Engineer: The target is stage II sporulation protein AA (anti-sigma F factor antagonist) from Geodermatophilaceae.

Target sequence: MDETTAPRAQGGTGQEHGTGGTTEVTTALEGDVATLTVTGELTEEARRPLVRTMTDLLLAEPGLRRVRLDTRAVSYVNSAGMAVLVQLQKLGQPRGVELVLVAPPAAVARPLQLSGLWLRFPVEE

Starting nanobody: QVQLVESGGGLVQAGGSLRLSCAASGFTISSALTWWYRQAPGKEREWVAAISSGGGNTWYADSVKGRFTISRDNAKNTVYLQMNSLKPEDTAVYYCNVLWIYGDGGFEDYWGQGTQVTVSA

Backbone model:
Amino acid sequence: MDETTAPRAQGGTGQEHGTGGTTEVTTALEGDVATLTVTGELTEEARRPLVRTMTDLLLAEPGLRRVRLDTRAVSYVNSAGMAVLVQLQKLGQPRGVELVLVAPPAAVARPLQLSGLWLRFPVEE
Amino acid sequence: QVQLVESGGGLVQAGGSLRLSCAASGFTISSALTWWYRQAPGKEREWVAAISSGGGNTWYADSVKGRFTISRDNAKNTVYLQMNSLKPEDTAVYYCNVLWIYGDGGFEDYWGQGTQVTVSA
Repeated sequence: MDETTAPRAQGGTGQEHGTGGTTEVTTALEGDVATLTVTGELTEEARRPLVRTMTDLLLAEPGLRRVRLDTRAVSYVNSAGMAVLVQLQKLGQPRGVELVLVAPPAAVARPLQLSGLWLRFPVEE
Repeated sequence: QVQLVESGGGLVQAGGSLRLSCAASGFTISSALTWWYRQAPGKEREWVAAISSGGGNTWYADSVKGRFTISRDNAKNTVYLQMNSLKPEDTAVYYCNVLWIYGDGGFEDYWGQGTQVTVSA
């Protein structure tokens, strides 16, 4: 089913190998705000479920104004996971959808602070 | 090199029709998600219509339901927005947006330059 022409060079690794991993994402929608609850680790493996969830919301919810990313149950974040958070923000921004971190634990907040990305994200308690 | 070229905008009287085109080059549009957005002067960009990569699903903003139709011609690598029963409040710059998502969740997000639609009373 992959007879498509991709827009960029495809020479990278990281071809899809299935959807397993340590990251789980659940969604709740209330008005124009969606809350995405992330459990486990924010690493490269989190990209697929988070980007997929975000794009499904963007397709189905034309009035969406805010995505609250609830990271209370996140135990680990590496540089790839932080890049995923930036990517989600970049998907929302031109579409008028603000990405907000909800009560990020030290496991999330500290890597963001050390990397210089902390101020990029609005935070809710 | 990837390009999206919108066309079909113009000046039309209320009650009239226009068909916007978004022609893609450098990638296969049928494997990407496509939206039409619009932006009137002094207002925020507004979601108008969307079509799934397989074309099996379409979505519309309430303000245009029953009047606008999004469609795709894969042979021409083009997405269309048929706009009927146009109203002055439809006046805006219309943008084609294409989102290509890879299996690992990486993505390419493309926006056209926009085409002006002006609906006179």

Analyst: All structures and outcomes here are computed predictions for the binding interface, not measurements.

Engineer: Numbering each chain sequentially, the first mutant is Gly103His in the binder's CDR3. The glycine's backbone hydrogen-bonds to target Arg48. What does a side chain do there?

Analyst: It ranks about level with the start, which remains the current lead. His103 keeps the bond, probably because it needs only backbone atoms, and binder Ser53 gains a hydrogen bond to target Asp2.

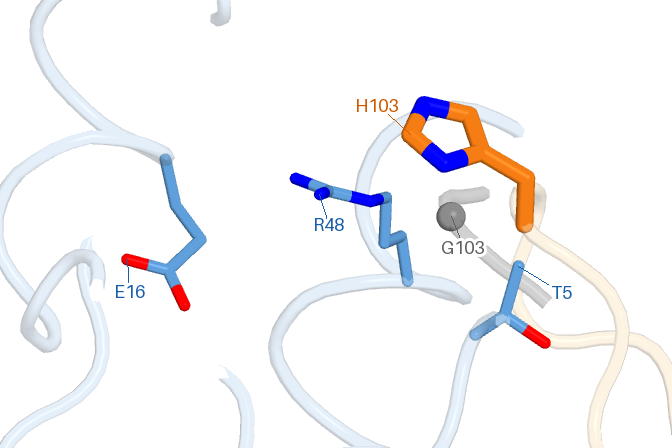
Gly103His near target Thr5, Glu16 and Arg48, with the old residue gray, the new one orange and target residues blue. Throughout, dashed lines are the polar contacts of just the one model drawn; the text follows the consensus of the predictions, so the two can differ.

Engineer: Trp35 in CDR1 rests against target Leu58 and Leu59. How does Trp35Val fare?

Analyst: Predicted affinity decreases sharply, and the binder cannot be placed reliably. Valine is probably too short to cover the leucines as the broad indole ring does.

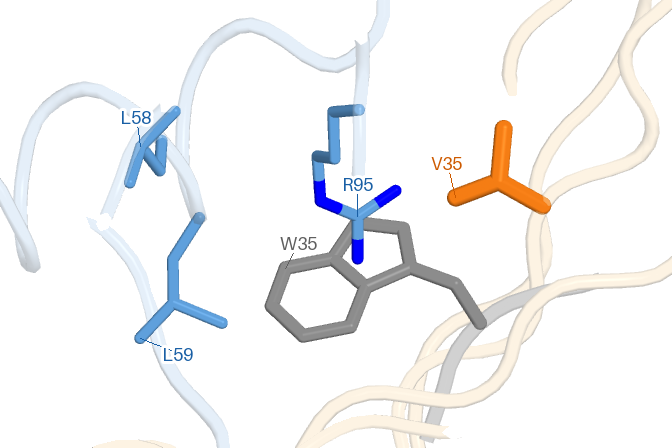
Trp35Val with target Leu58, Leu59 and Arg95.

Engineer: What about Tyr102Lys+Gly103Leu in CDR3? The tyrosine touches target Ala6, and the glycine has its backbone bond to Arg48.

Analyst: The pair is inferior by the score, with no dependable pose to inspect. Since position 103 accepts histidine, losing the tyrosine ring is a plausible cause, but neither mutation is isolated.

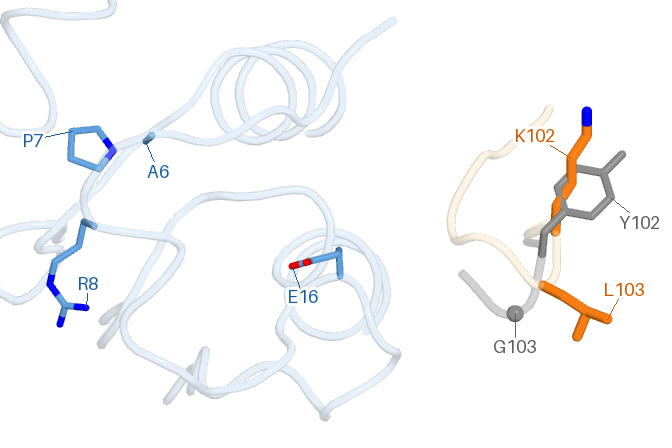
Tyr102Lys+Gly103Leu with target Ala6, Pro7, Arg8 and Glu16.

Engineer: Next is Thr28Lys+Asp109His. Thr28 in CDR1 hydrogen-bonds to the backbone of target Thr5, and Asp109 in CDR3 forms a salt bridge with target Arg95.

Analyst: The calculation strongly disfavors it, and the binding geometry becomes uncertain. Both mutations replace a short polar side chain with a larger one, so either or both could be responsible.

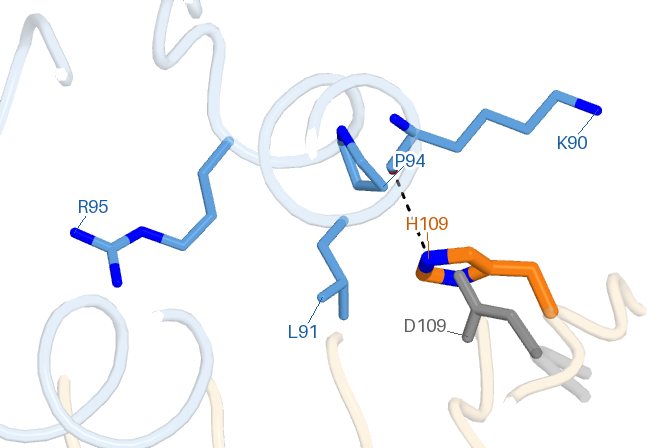
The Asp109His site of the double mutant, with target Lys90, Leu91, Pro94 and Arg95.

Engineer: Leu33 in CDR1 lies against target Leu59. What happens with Leu33His?

Analyst: The modelled interface improves, and this becomes the current lead. His33 still contacts Leu59, while binder Trp35 gains a hydrogen bond to the backbone of target Leu58 and binder Trp59 reaches target Ala60. The flat ring may let the tryptophans settle more snugly against this helix.

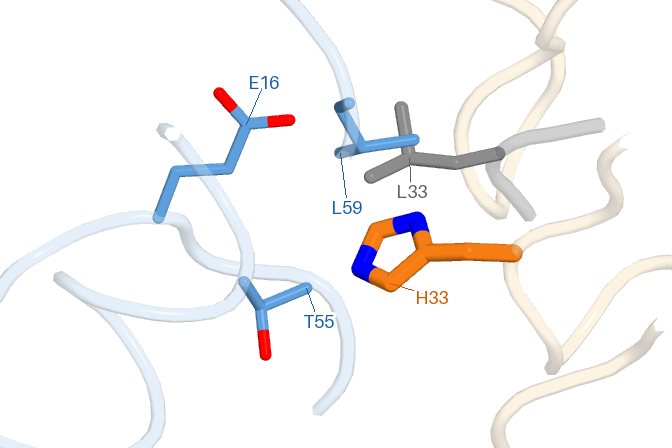
Leu33His with target Glu16, Thr55 and Leu59.

Engineer: With His33 carried forward, how does Asp104Leu do? This CDR3 aspartate sits near target Glu44, another negative charge.

Analyst: It ranks lower. Leu104 only grazes target Arg47 and Arg48. The apparent repulsion is gone, but a hydrophobic group now sits in charged surroundings with little to bury it. Aspartate may also suit the loop's shape better.

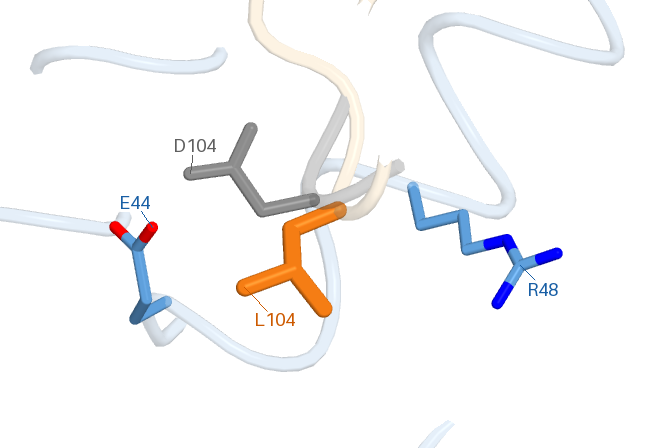
Asp104Leu with target Glu44 and Arg48.

Engineer: And Trp35Tyr? The tryptophan now touches target Leu58 and Leu59 and bonds to the Leu58 backbone.

Analyst: Predicted affinity decreases. Tyr35 keeps only Leu59, and the binder shifts. Its His33 leaves Leu59, its Trp47 loses a hydrogen bond to the Leu58 backbone, and its own Glu44 trades a salt bridge with target Arg65 for contact with target Gly96. Together with valine, this suggests the site needs the full reach of an indole.

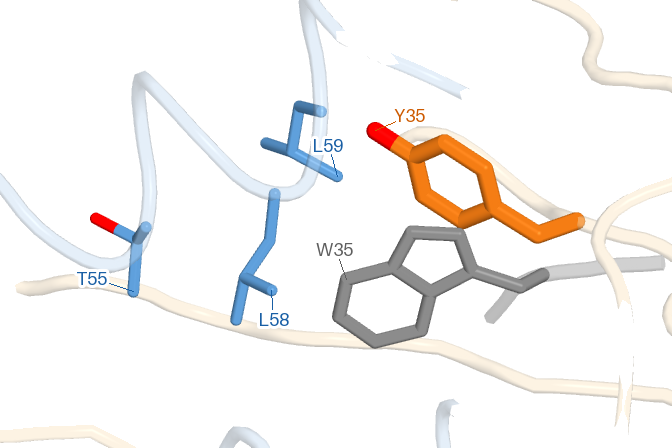
Trp35Tyr with target Thr55, Leu58 and Leu59.

Engineer: Phe107 in CDR3 nestles among target Val51, Gln87 and Leu91. What does Phe107Ile give?

Analyst: The modelled interface deteriorates. Ile107 retains Gln87 and Leu91 but no longer reaches Val51. Its branched side chain may fit less well between these helical residues, while offering no polar interaction in return.

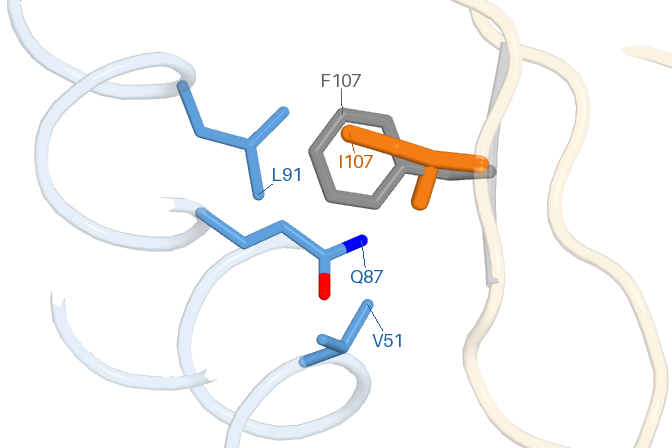
Phe107Ile with target Val51, Gln87 and Leu91.

Engineer: Ile101Phe changes a CDR3 residue that contacts target Val51 and Thr55. How does it compare?

Analyst: It ranks far lower. Phe101 touches the same residues, but binder Trp47 loses its bond to the backbone of target Leu58. The larger ring may disturb how the binder sits along the helix, though the contacts hardly explain so large a drop.

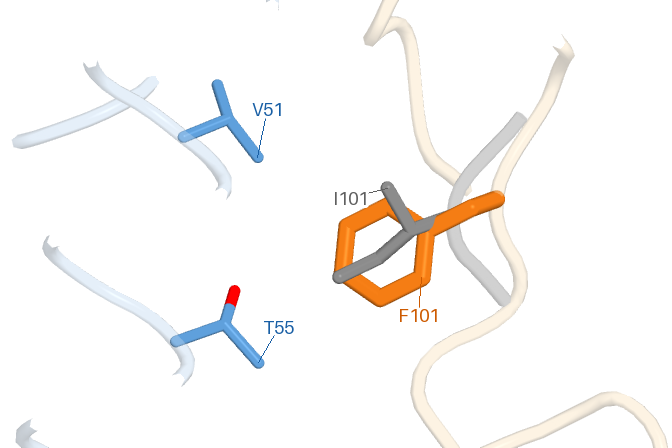
Ile101Phe with target Val51 and Thr55, the old binder laid onto the new pose.

Engineer: Gly106 in CDR3 just brushes target Arg47. What about Gly106His?

Analyst: The calculation favors it, so His106 joins His33 in the current lead. The histidine lies against Arg47. A flat ring can cover part of an arginine's long side chain, which probably supplies contact that glycine cannot.

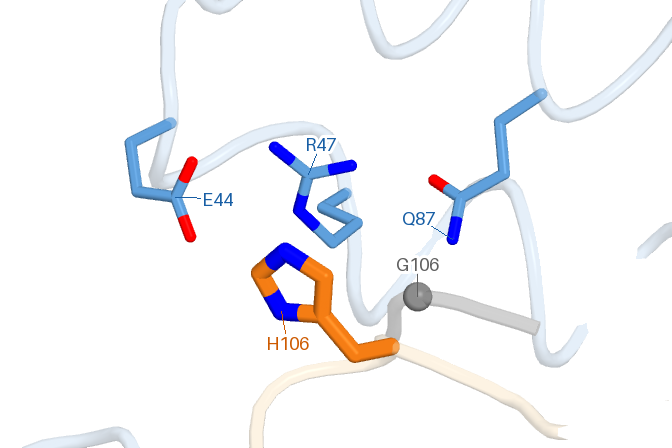
Gly106His with target Glu44, Arg47 and Gln87.

Engineer: How does Asp109Thr do, at the salt bridge to target Arg95?

Analyst: Predicted affinity is essentially unchanged, and the current lead keeps aspartate. Thr109 scarcely reaches Arg95, so the bridge seems dispensable here. Its loss alone is therefore an unlikely explanation for the Thr28Lys+Asp109His result.

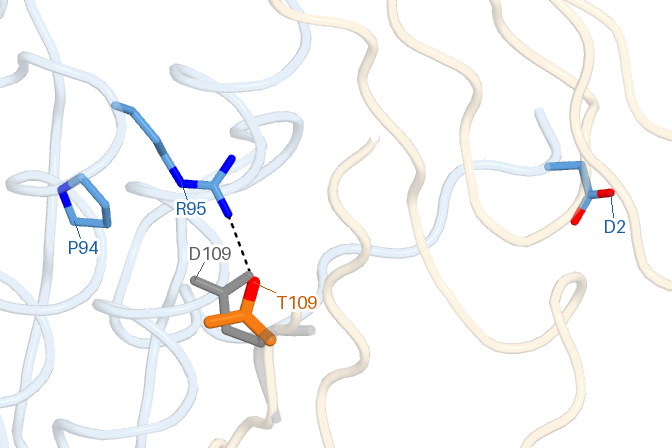
Asp109Thr with target Asp2, Pro94 and Arg95.

Engineer: Gly26 in CDR1 has no consistent contact with the target. What does Gly26Phe do?

Analyst: The calculation has no real preference, so glycine stays. The phenylalanine finds no lasting partner either, presumably because it lies outside the contact surface.

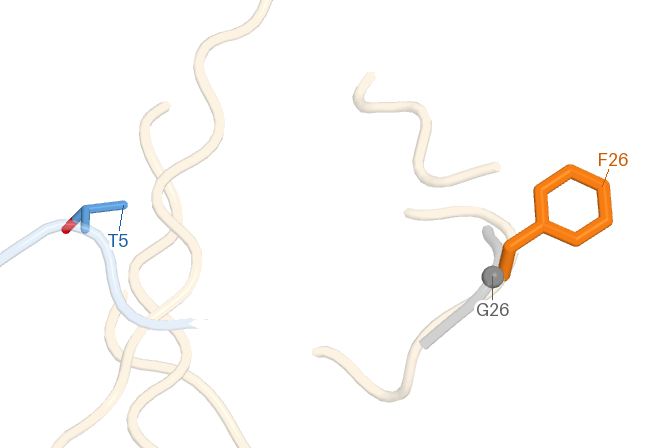
Gly26Phe with target Thr5.

Engineer: Phe107 still touches target Val51, Gln87 and Leu91. What happens with Phe107Ser?

Analyst: It is comparable by the score and is not carried forward. Ser107 hydrogen-bonds to Gln87 and binder His106 gains a hydrogen bond to target Arg47, while binder Leu99 loses target Thr55. The polar bonds may offset the lost packing as isoleucine could not, although that mutant lacked His106.

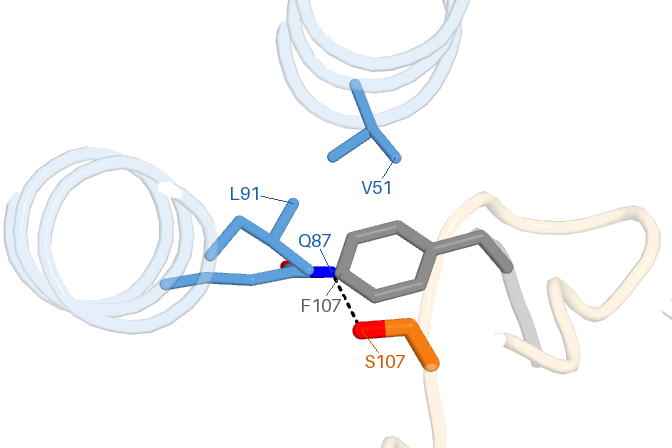
Phe107Ser with target Val51, Gln87 and Leu91.

Engineer: And Gly103Lys, where the binder's backbone bonds to target Arg48?

Analyst: It ranks about the same, leaving the current lead in place. The binder moves, yet Lys103 preserves the bond. As with histidine, the backbone seems to matter more than the side chain.

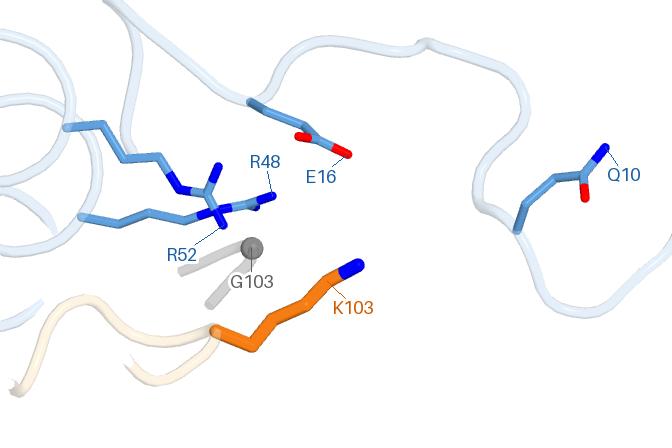
Gly103Lys with target Gln10, Glu16, Arg48 and Arg52.

Engineer: Glu108 in CDR3 has no stable target partner in the current lead. How does Glu108Ile fare?

Analyst: Predicted affinity holds roughly steady, and glutamate stays. The pose changes, but Ile108 makes no persistent contact either, so there is apparently little to gain or lose.

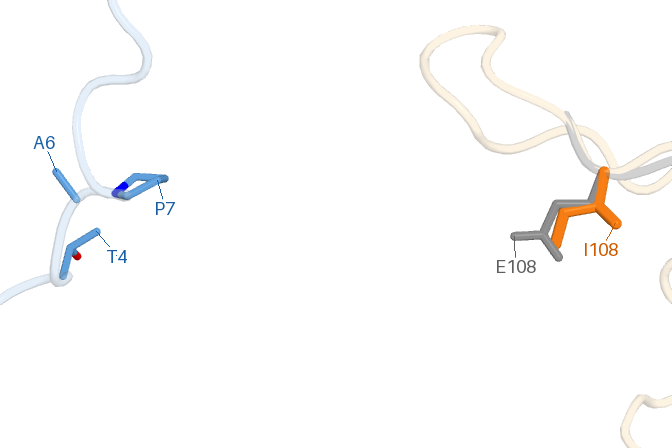
Glu108Ile with target Thr4, Ala6 and Pro7.

Engineer: Asp104Ile replaces the aspartate near the like charge of target Glu44. What is the result?

Analyst: It is far inferior by the score, and no trustworthy pose emerges. Both hydrophobic replacements are thus disfavored. Aspartate often suits tight turns, and isoleucine's branching next to the backbone might strain this glycine-rich loop more than leucine does.

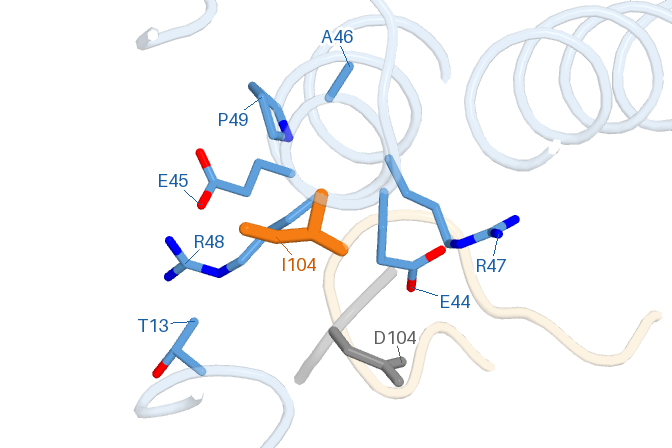
Asp104Ile laid onto the earlier design's pose, with target residues including Thr13, Glu44, Arg47 and Arg48.

Engineer: What about Asn97Ser+His106Phe in CDR3? Asn97 hydrogen-bonds to target Arg95, and His106 rests on target Arg47.

Analyst: Predicted affinity increases, making this the current lead. Ser97 keeps the bond to Arg95, and Phe106 stays against Arg47. Elsewhere, binder Val2 contacts target Pro7, and binder Thr28 touches target Thr4 and pairs backbones with Thr5, all gains over the previous lead. The phenyl ring may cover the arginine better, or the smaller serine may ease the fit, but their contributions cannot be separated.

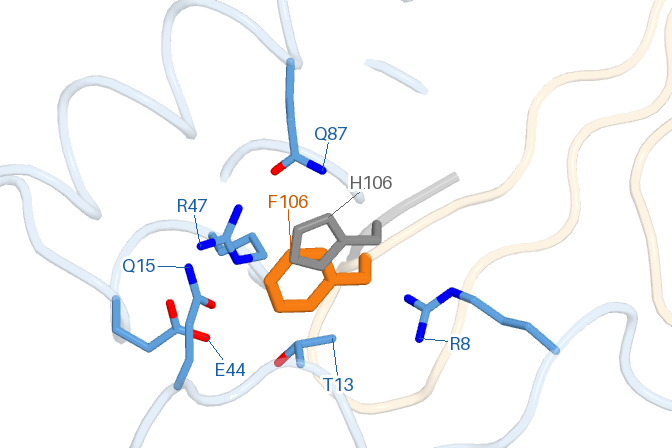
The His106Phe site of the double mutant, with target residues including Arg8, Glu44, Arg47 and Gln87.

Engineer: Which design is best overall?

Analyst: That last one, which ranks far higher than the start and has a confidently predicted interface. Relative to the starting nanobody, it carries Leu33His+Asn97Ser+Gly106Phe.

Final sequence: QVQLVESGGGLVQAGGSLRLSCAASGFTISSAHTWWYRQAPGKEREWVAAISSGGGNTWYADSVKGRFTISRDNAKNTVYLQMNSLKPEDTAVYYCSVLWIYGDGFFEDYWGQGTQVTVSA

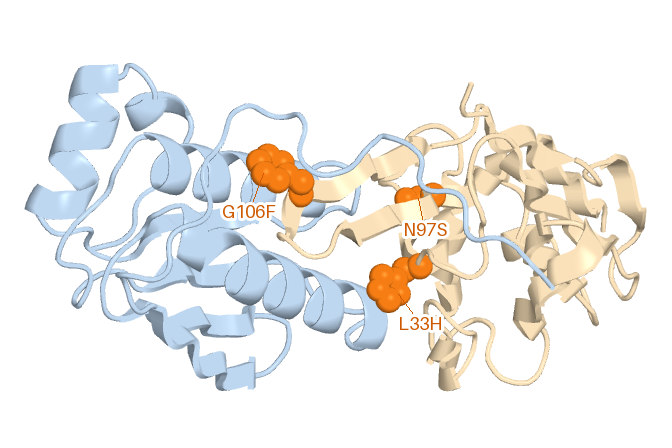
The final complex, with the target pale blue, the binder pale orange and side chains that differ from the start as orange spheres.

Engineer: So what does this target want from a binder?

Analyst: The predictions favor closely fitted side chains along the target helix bearing Val51, Thr55, Leu58 and Leu59. On the binder, that means tryptophan at 35 for packing and a hydrogen bond, histidine at 33, and compact isoleucine at 101. They also favor a ring at 106 against target Arg47, with phenylalanine ranking best alongside a small hydrogen-bonding serine at 97. Position 107 can either pack with phenylalanine or bond to target Gln87 with serine.

In the final model, binder Phe27, Thr28, Trp100, Tyr102 and Tyr110 hold the target's N-terminal loop, while framework Tyr37 and Trp111 flank target Arg95, though none is tested alone. The substitutions made singly at 26, 103, 108 and 109 change little. The calculation disfavors shrinking Trp35, putting phenylalanine at 101 or isoleucine at 107, and replacing Asp104 with an aliphatic side chain, even though a like charge nearby makes that aspartate look expendable.